# Sequence changes in a minibinder against YALI0D11125p

The target was YALI0D11125p from Yarrowia.

Target sequence: MSFPTTPRINSGLLGDFYGKTVRIIGKVESQDGEIVNLDANGPVKVKSDGSDYVVGHFYEVVGKVEGSDQIVGLTATDFGENINPEQVKKLVGYCQKFPSVFGEA

Starting minibinder: GKVEEEEFEFEVEDDESVRTEVKKVVEEVENSEVEDIVIIIPDGRYLVVAKVKKGNREIFYALDFKNKGEVVKASRVVEEQ

Backbone model:
Amino acid sequence: MSFPTTPRINSGLLGDFYGKTVRIIGKVESQDGEIVNLDANGPVKVKSDGSDYVVGHFYEVVGKVEGSDQIVGLTATDFGENINPEQVKKLVGYCQKFPSVFGEA
Amino acid sequence: GKVEEEEFEFEVEDDESVRTEVKKVVEEVENSEVEDIVIIIPDGRYLVVAKVKKGNREIFYALDFKNKGEVVKASRVVEEQ
């Protein structure tokens, strides 16, 4: 089984993916109305569809990049609290190095 | 690198054993040591990348599986240096 074909990125890569659909794993820092603030090796704002996010949980959000710090959330999966952010950073590195295995840009 | 699919049978007893079990299985198949392993544990599942280096080749395994022990499908890719 392989990872999804949608590229997995973090905050620092948003500028390279304007207008594209991406996957981001990040920890919910806060939710202010429809804006969810994630930490994904840096800040990412998710414009949600009104879904409730649990502060302190990690989510994998599939969304369309609409700005240098913002995506429009299409779906989100609750990954819980037991996530090591350094491992997520390494995963993103592998996903960018090998798109044919871990997803496509 | 060309992506292939490989199947494993193993059972993960708990989150702390995931690294040991995946490392063991991959090392047996490749007859070489796992050089790097990345593990992300969403509730009720495991996302794993394992890297094996064999001479000029790097072999990557990508696994996404649930806690219960059944046949696990992995994506395998070989890169030559």

All structures and binding effects described here were inferred by computation, not observed in experiments.

## L63Y

Modelling of L63Y indicated impaired binding relative to the starting design, the initial baseline. Binder L63, in strand 4, had only grazed target F3, and the tyrosine design could not be placed reliably on the target. So marginal a contact did not explain the loss, and the change was dropped.

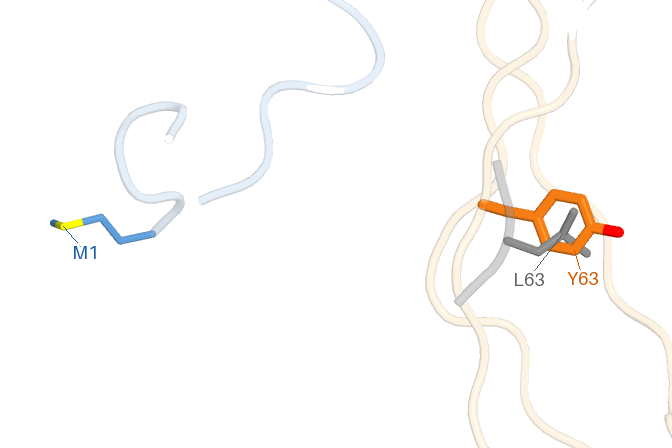
L63Y near target M1, with the old side chain in gray, the new one in orange and target residues in blue. Here and below, any dashes link polar atoms that lie close in one sampled model; the text counts only contacts that most of the models share.

## V49H

In terms of predicted binding, V49H was a step backward from the baseline. Binder V49, in strand 3, had rested against target F3, Y94 and F102, whereas histidine gave no dependable model of the complex. A larger, polar ring probably suited this aromatic patch less well than a compact hydrocarbon. Valine was retained.

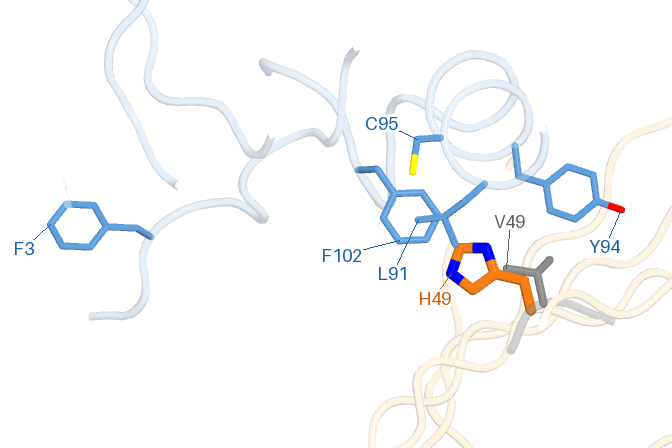
V49H with target F3, L91, Y94, C95 and F102.

## I40R

When I40R was introduced, computed binding was weakened. Binder I40, in strand 2, had nestled among target I83, Q87, V88 and L91. The arginine design had no well-defined binding mode, plausibly because a long, charged side chain is costly to bury in such a largely hydrophobic site. The baseline stood.

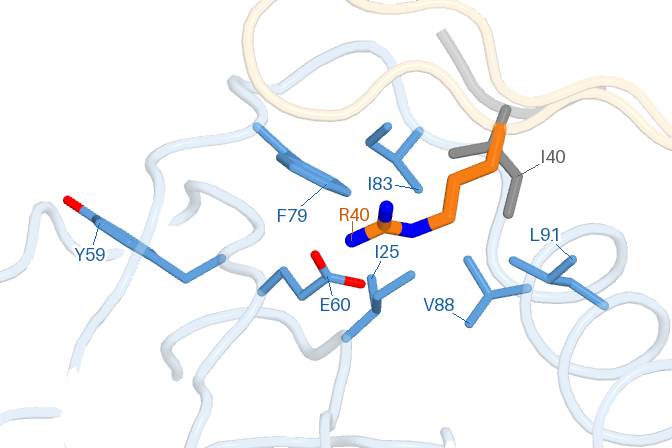
I40R, laid onto the earlier design's pose, with target I25, F79, I83, V88 and L91 among the residues drawn.

## I40L + F60N + D64E

The model indicated greatly impaired binding for I40L + F60N + D64E, and the position of the binder became uncertain. Leucine altered the branching at position 40, asparagine removed the strand 4 ring that had lain against target Y94 and F98, and glutamate lengthened a side chain that had just reached target M1. Losing the ring was a plausible cause, but no change was isolated and none was kept.

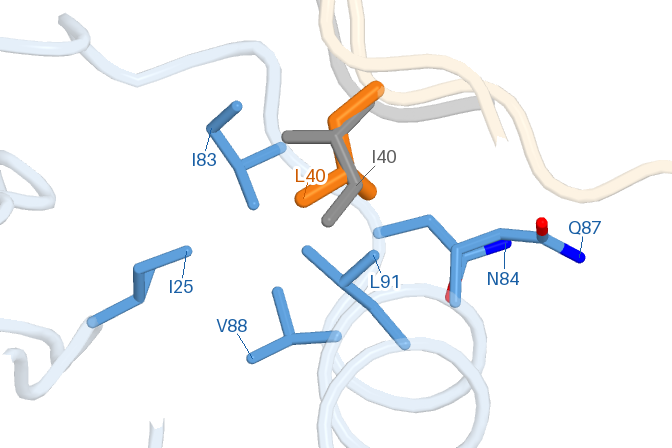
I40L with target I25, I83, N84, Q87, V88 and L91.

## F60Y

F60Y was a predicted improvement over the baseline. Tyrosine preserved the contacts of binder F60 with target Y94 and F98 and added a hydrogen bond to target K97. Binder E58 and E79 also formed salt bridges with K97, and binder V77 reached target F98, while binder L47 and A62 lost contact with target F79 and F3, respectively. The hydroxyl appeared to suit a site where aromatic residues border a lysine. This design became the baseline.

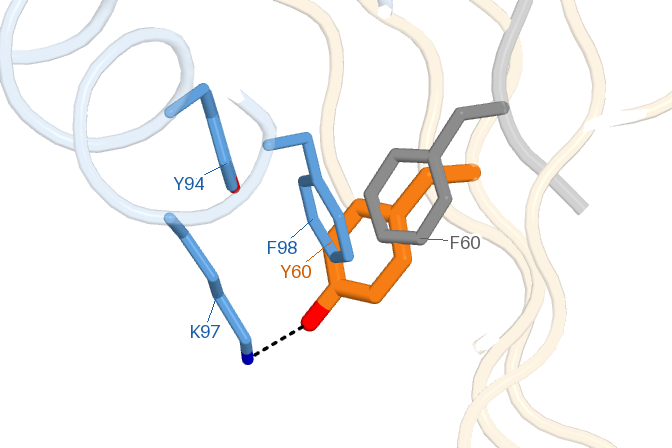
F60Y with target Y94, K97 and F98.

## R45Y + E79M

With R45Y + E79M, binding was predicted to weaken. In binder strand 3, R45 had brushed target E60, and tyrosine instead made slight contact with target F79. In strand 5, methionine maintained the contact of binder E79 with target F98 but could not form its salt bridge with target K97. That lost charge pair may have contributed, although the changes were not separated. Both were discarded.

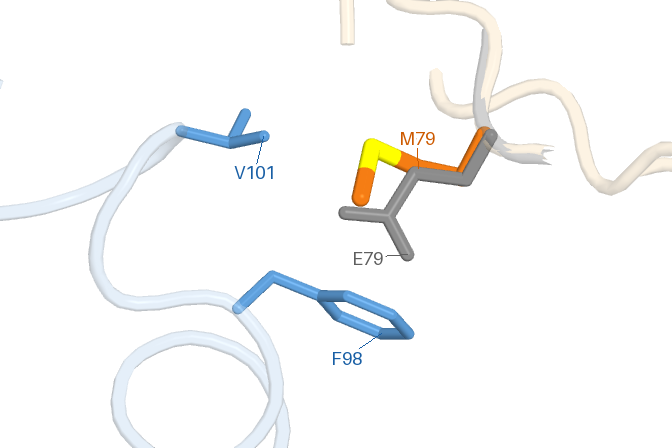
E79M with target F98 and V101, the old binder laid onto the new pose.

## A62P + L63A + E79L

Modelling of A62P + L63A + E79L pointed to severely impaired binding, with no trustworthy arrangement of the complex. Binder A62 had touched target F102, L63 had no persistent target contact, and E79 had engaged target K97 and F98. Proline lacks a backbone amide hydrogen and may have disrupted strand 4, while leucine removed the charge facing K97. Their contributions were unresolved, and the baseline was unchanged.

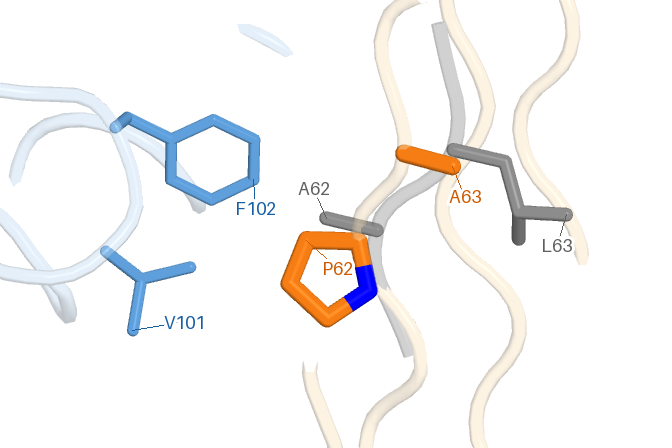
A62P and L63A with target V101 and F102.

## V38Q + Y60L

For predicted binding, V38Q + Y60L was a large step backward. Binder V38, in strand 2, had sat against helical target residues Q87, K90, L91 and Y94, and binder Y60 had engaged Y94, K97 and F98. The new design could not be positioned with confidence. A polar amide at position 38, the loss of the ring and hydroxyl at position 60, or both could have been responsible. Neither change was kept.

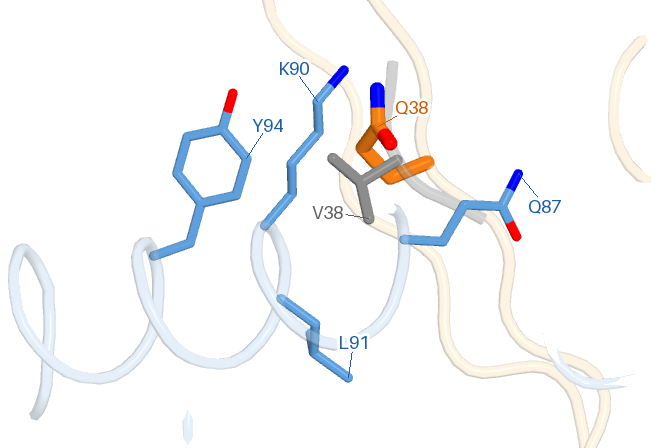
V38Q with target Q87, K90, L91 and Y94.

## V29R + P42G

When V29R + P42G was introduced, modelled binding improved. Position 29, in helix 1, made no lasting target contact as either residue. In strand 2, glycine reduced the contact of binder P42 with target F79 to a light touch, but binder I40 now met F79, and binder D43 met target T77 and F79. A more flexible backbone may have let these neighbors settle closer, though neither change was tested alone. Both were carried forward.

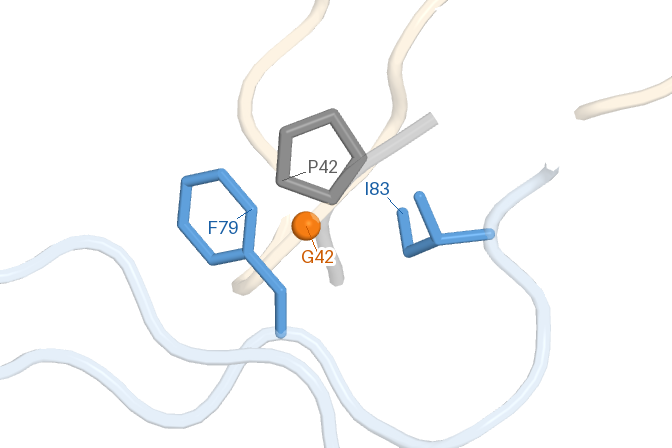
P42G with target F79 and I83.

## V77I

The model indicated improved binding for V77I. Like valine, isoleucine at this strand 5 position lay against target F98 and V101, while the salt bridge between binder E58 and target K97 disappeared. The contacts alone did not explain the gain, but the extra methylene may have filled the hydrophobic patch more fully. The design became the new baseline.

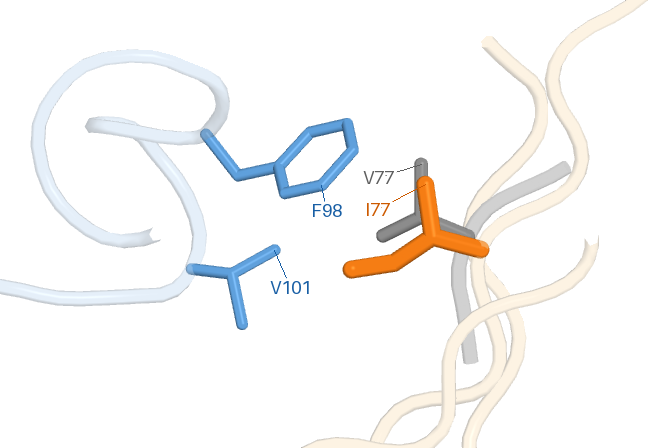
V77I with target F98 and V101.

## D15L + Y60E

In terms of expected binding, D15L + Y60E fell short of the baseline. Position 15, in helix 1, had no consistent target contact before or after. Glutamate at binder position 60 still touched target Y94 and F98 but, despite its charge, lost the contact with target K97. Binder E58 paired with K97 again, and binder E5 and K73 formed hydrogen bonds to target S100.

Meanwhile, binder I77 parted from target V101, binder E79 from target F98, and binder R45 from target E60, with which it had by then formed a salt bridge. The new polar contacts apparently did not compensate for these losses, although D15L could also have mattered. Both changes were dropped.

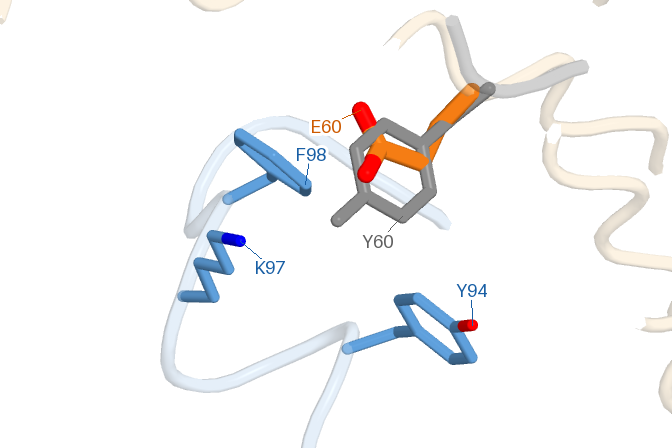
Y60E with target Y94, K97 and F98.

## I40V + L63M + Q81N

Introducing I40V + L63M + Q81N strengthened predicted binding. Valine at binder position 40 kept target Q87, V88 and L91 but no longer reached F79. Binder M63 skimmed target F3, where leucine had made no regular contact, and the flanking A62 and D64 came to rest against F3. Loop position 81 had no stable contact either way. Closer seating of strand 4 may have helped, but no single change could be credited. All three entered the baseline.

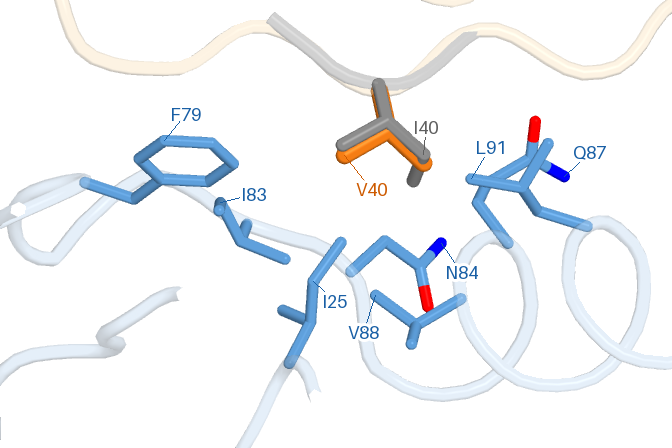
I40V with target I25, F79, I83, N84, Q87, V88 and L91.

## R45F

Modelling of R45F indicated strongly impaired binding. Binder R45 had formed a salt bridge with target E60, despite lying near the like charges of target R8 and R23. Phenylalanine exchanged this for contact with target F79. The charge pair seemed to be worth more than aromatic contact here, consistent with the earlier loss in the design containing R45Y. Arginine was retained.

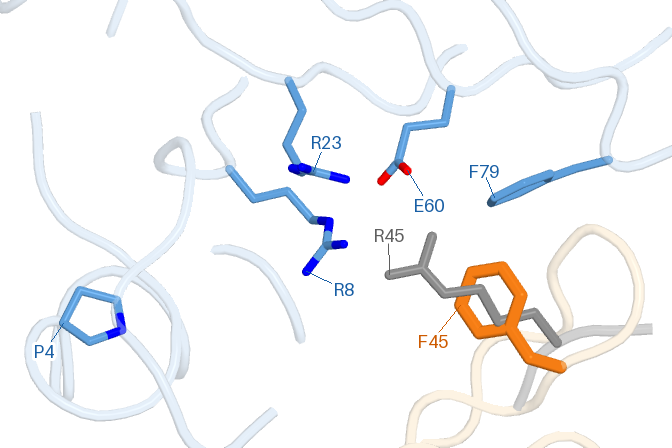
R45F with target P4, R8, R23, E60 and F79.

## G42S + I77R

G42S + I77R was a major predicted setback relative to the baseline. Binder S42 touched target F79 and hydrogen-bonded to its backbone, while R77 kept target F98 but lost V101. The binder shifted: its A62 reached target V101, its V3 left that residue, and its D43 left target T77 and F79. A charge in the hydrophobic patch or reduced flexibility at position 42 might have caused this. Neither change was adopted.

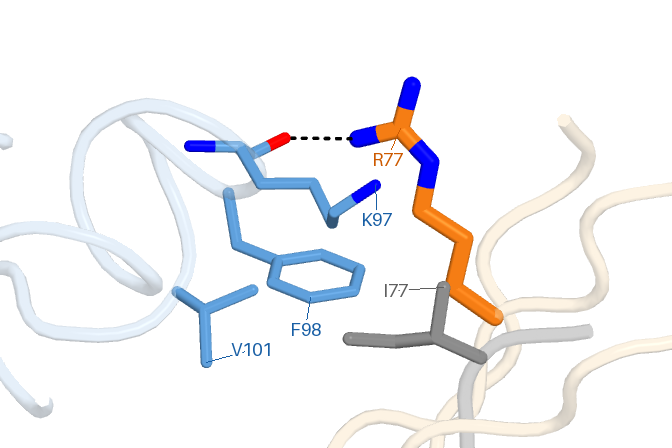
I77R with target K97, F98 and V101.

## K73E

When K73E was introduced, computed binding was essentially unchanged. Neither lysine nor glutamate at this strand 5 position held a contact with the target, which probably explained why the charge reversal was tolerated. The baseline kept lysine.

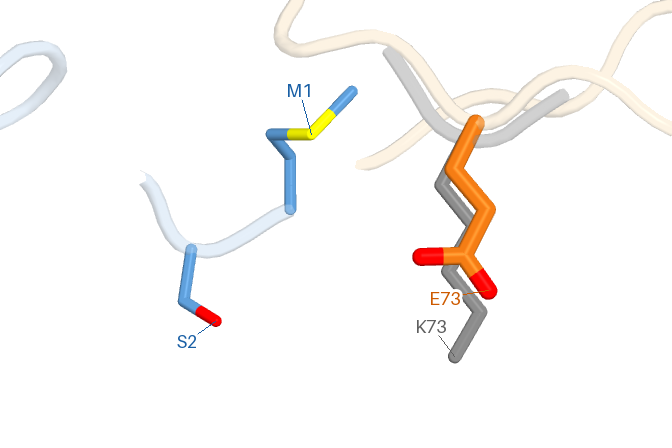
K73E near target M1 and S2.

## K73A + I77V

The model indicated greatly impaired binding for K73A + I77V. Binder A73 gained contact with target F3, while V77 retained target F98 but lost V101. The direction agreed with the earlier preference for isoleucine. However, valine had reached V101 in earlier designs, and K73A was not tested alone, so the size of the loss was not fully explained. Both changes were discarded.

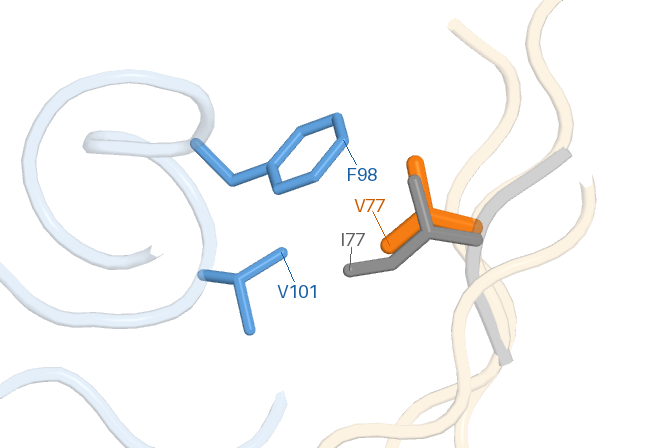
I77V with target F98 and V101.

## Overall best design

The best design carried V29R + I40V + P42G + F60Y + L63M + V77I + Q81N. It was predicted to bind far better than the starting design, with a confidently modelled interface.

Final minibinder: GKVEEEEFEFEVEDDESVRTEVKKVVEERENSEVEDIVIVIGDGRYLVVAKVKKGNREIYYAMDFKNKGEVVKASRIVEEN

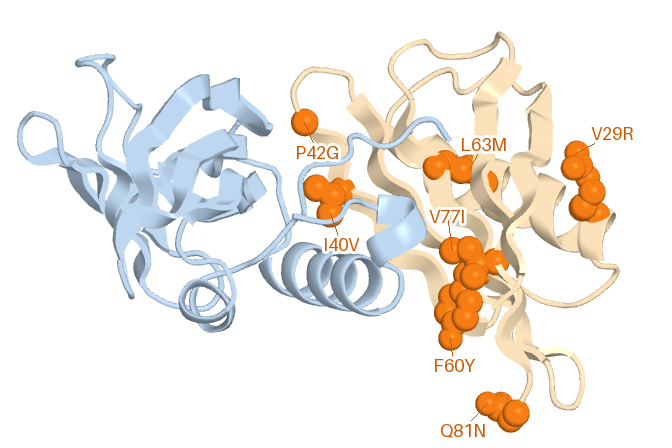
The whole final complex, with the target in pale blue, the binder in pale orange and side chains that differ from the start as orange spheres.

## What the predictions favored

The predictions favored a sheet presenting compact hydrophobic side chains: binder V38, V40 and L47 around target L91, and binder V49 and A62 against target F102. Tyrosine was preferred at binder position 60, spanning target Y94, K97 and F98, and isoleucine at position 77, covering target F98 and V101. Glycine at position 42 was supported only in combination with V29R.

Among polar contacts, the models favored arginine at binder position 45, opposite target E60. The best design also retained binder D36 against target K90 and Y94, and a backbone hydrogen bond from binder I39 to target Q87, though neither position was varied.

The predictions argued against arginine at binder position 40, histidine at 49, phenylalanine at 45 and tyrosine at 63. On the weaker evidence of combined changes, they also discouraged polar or charged residues at 38 and 77, proline at 62, and loss of the ring at 60 or the acid at 79.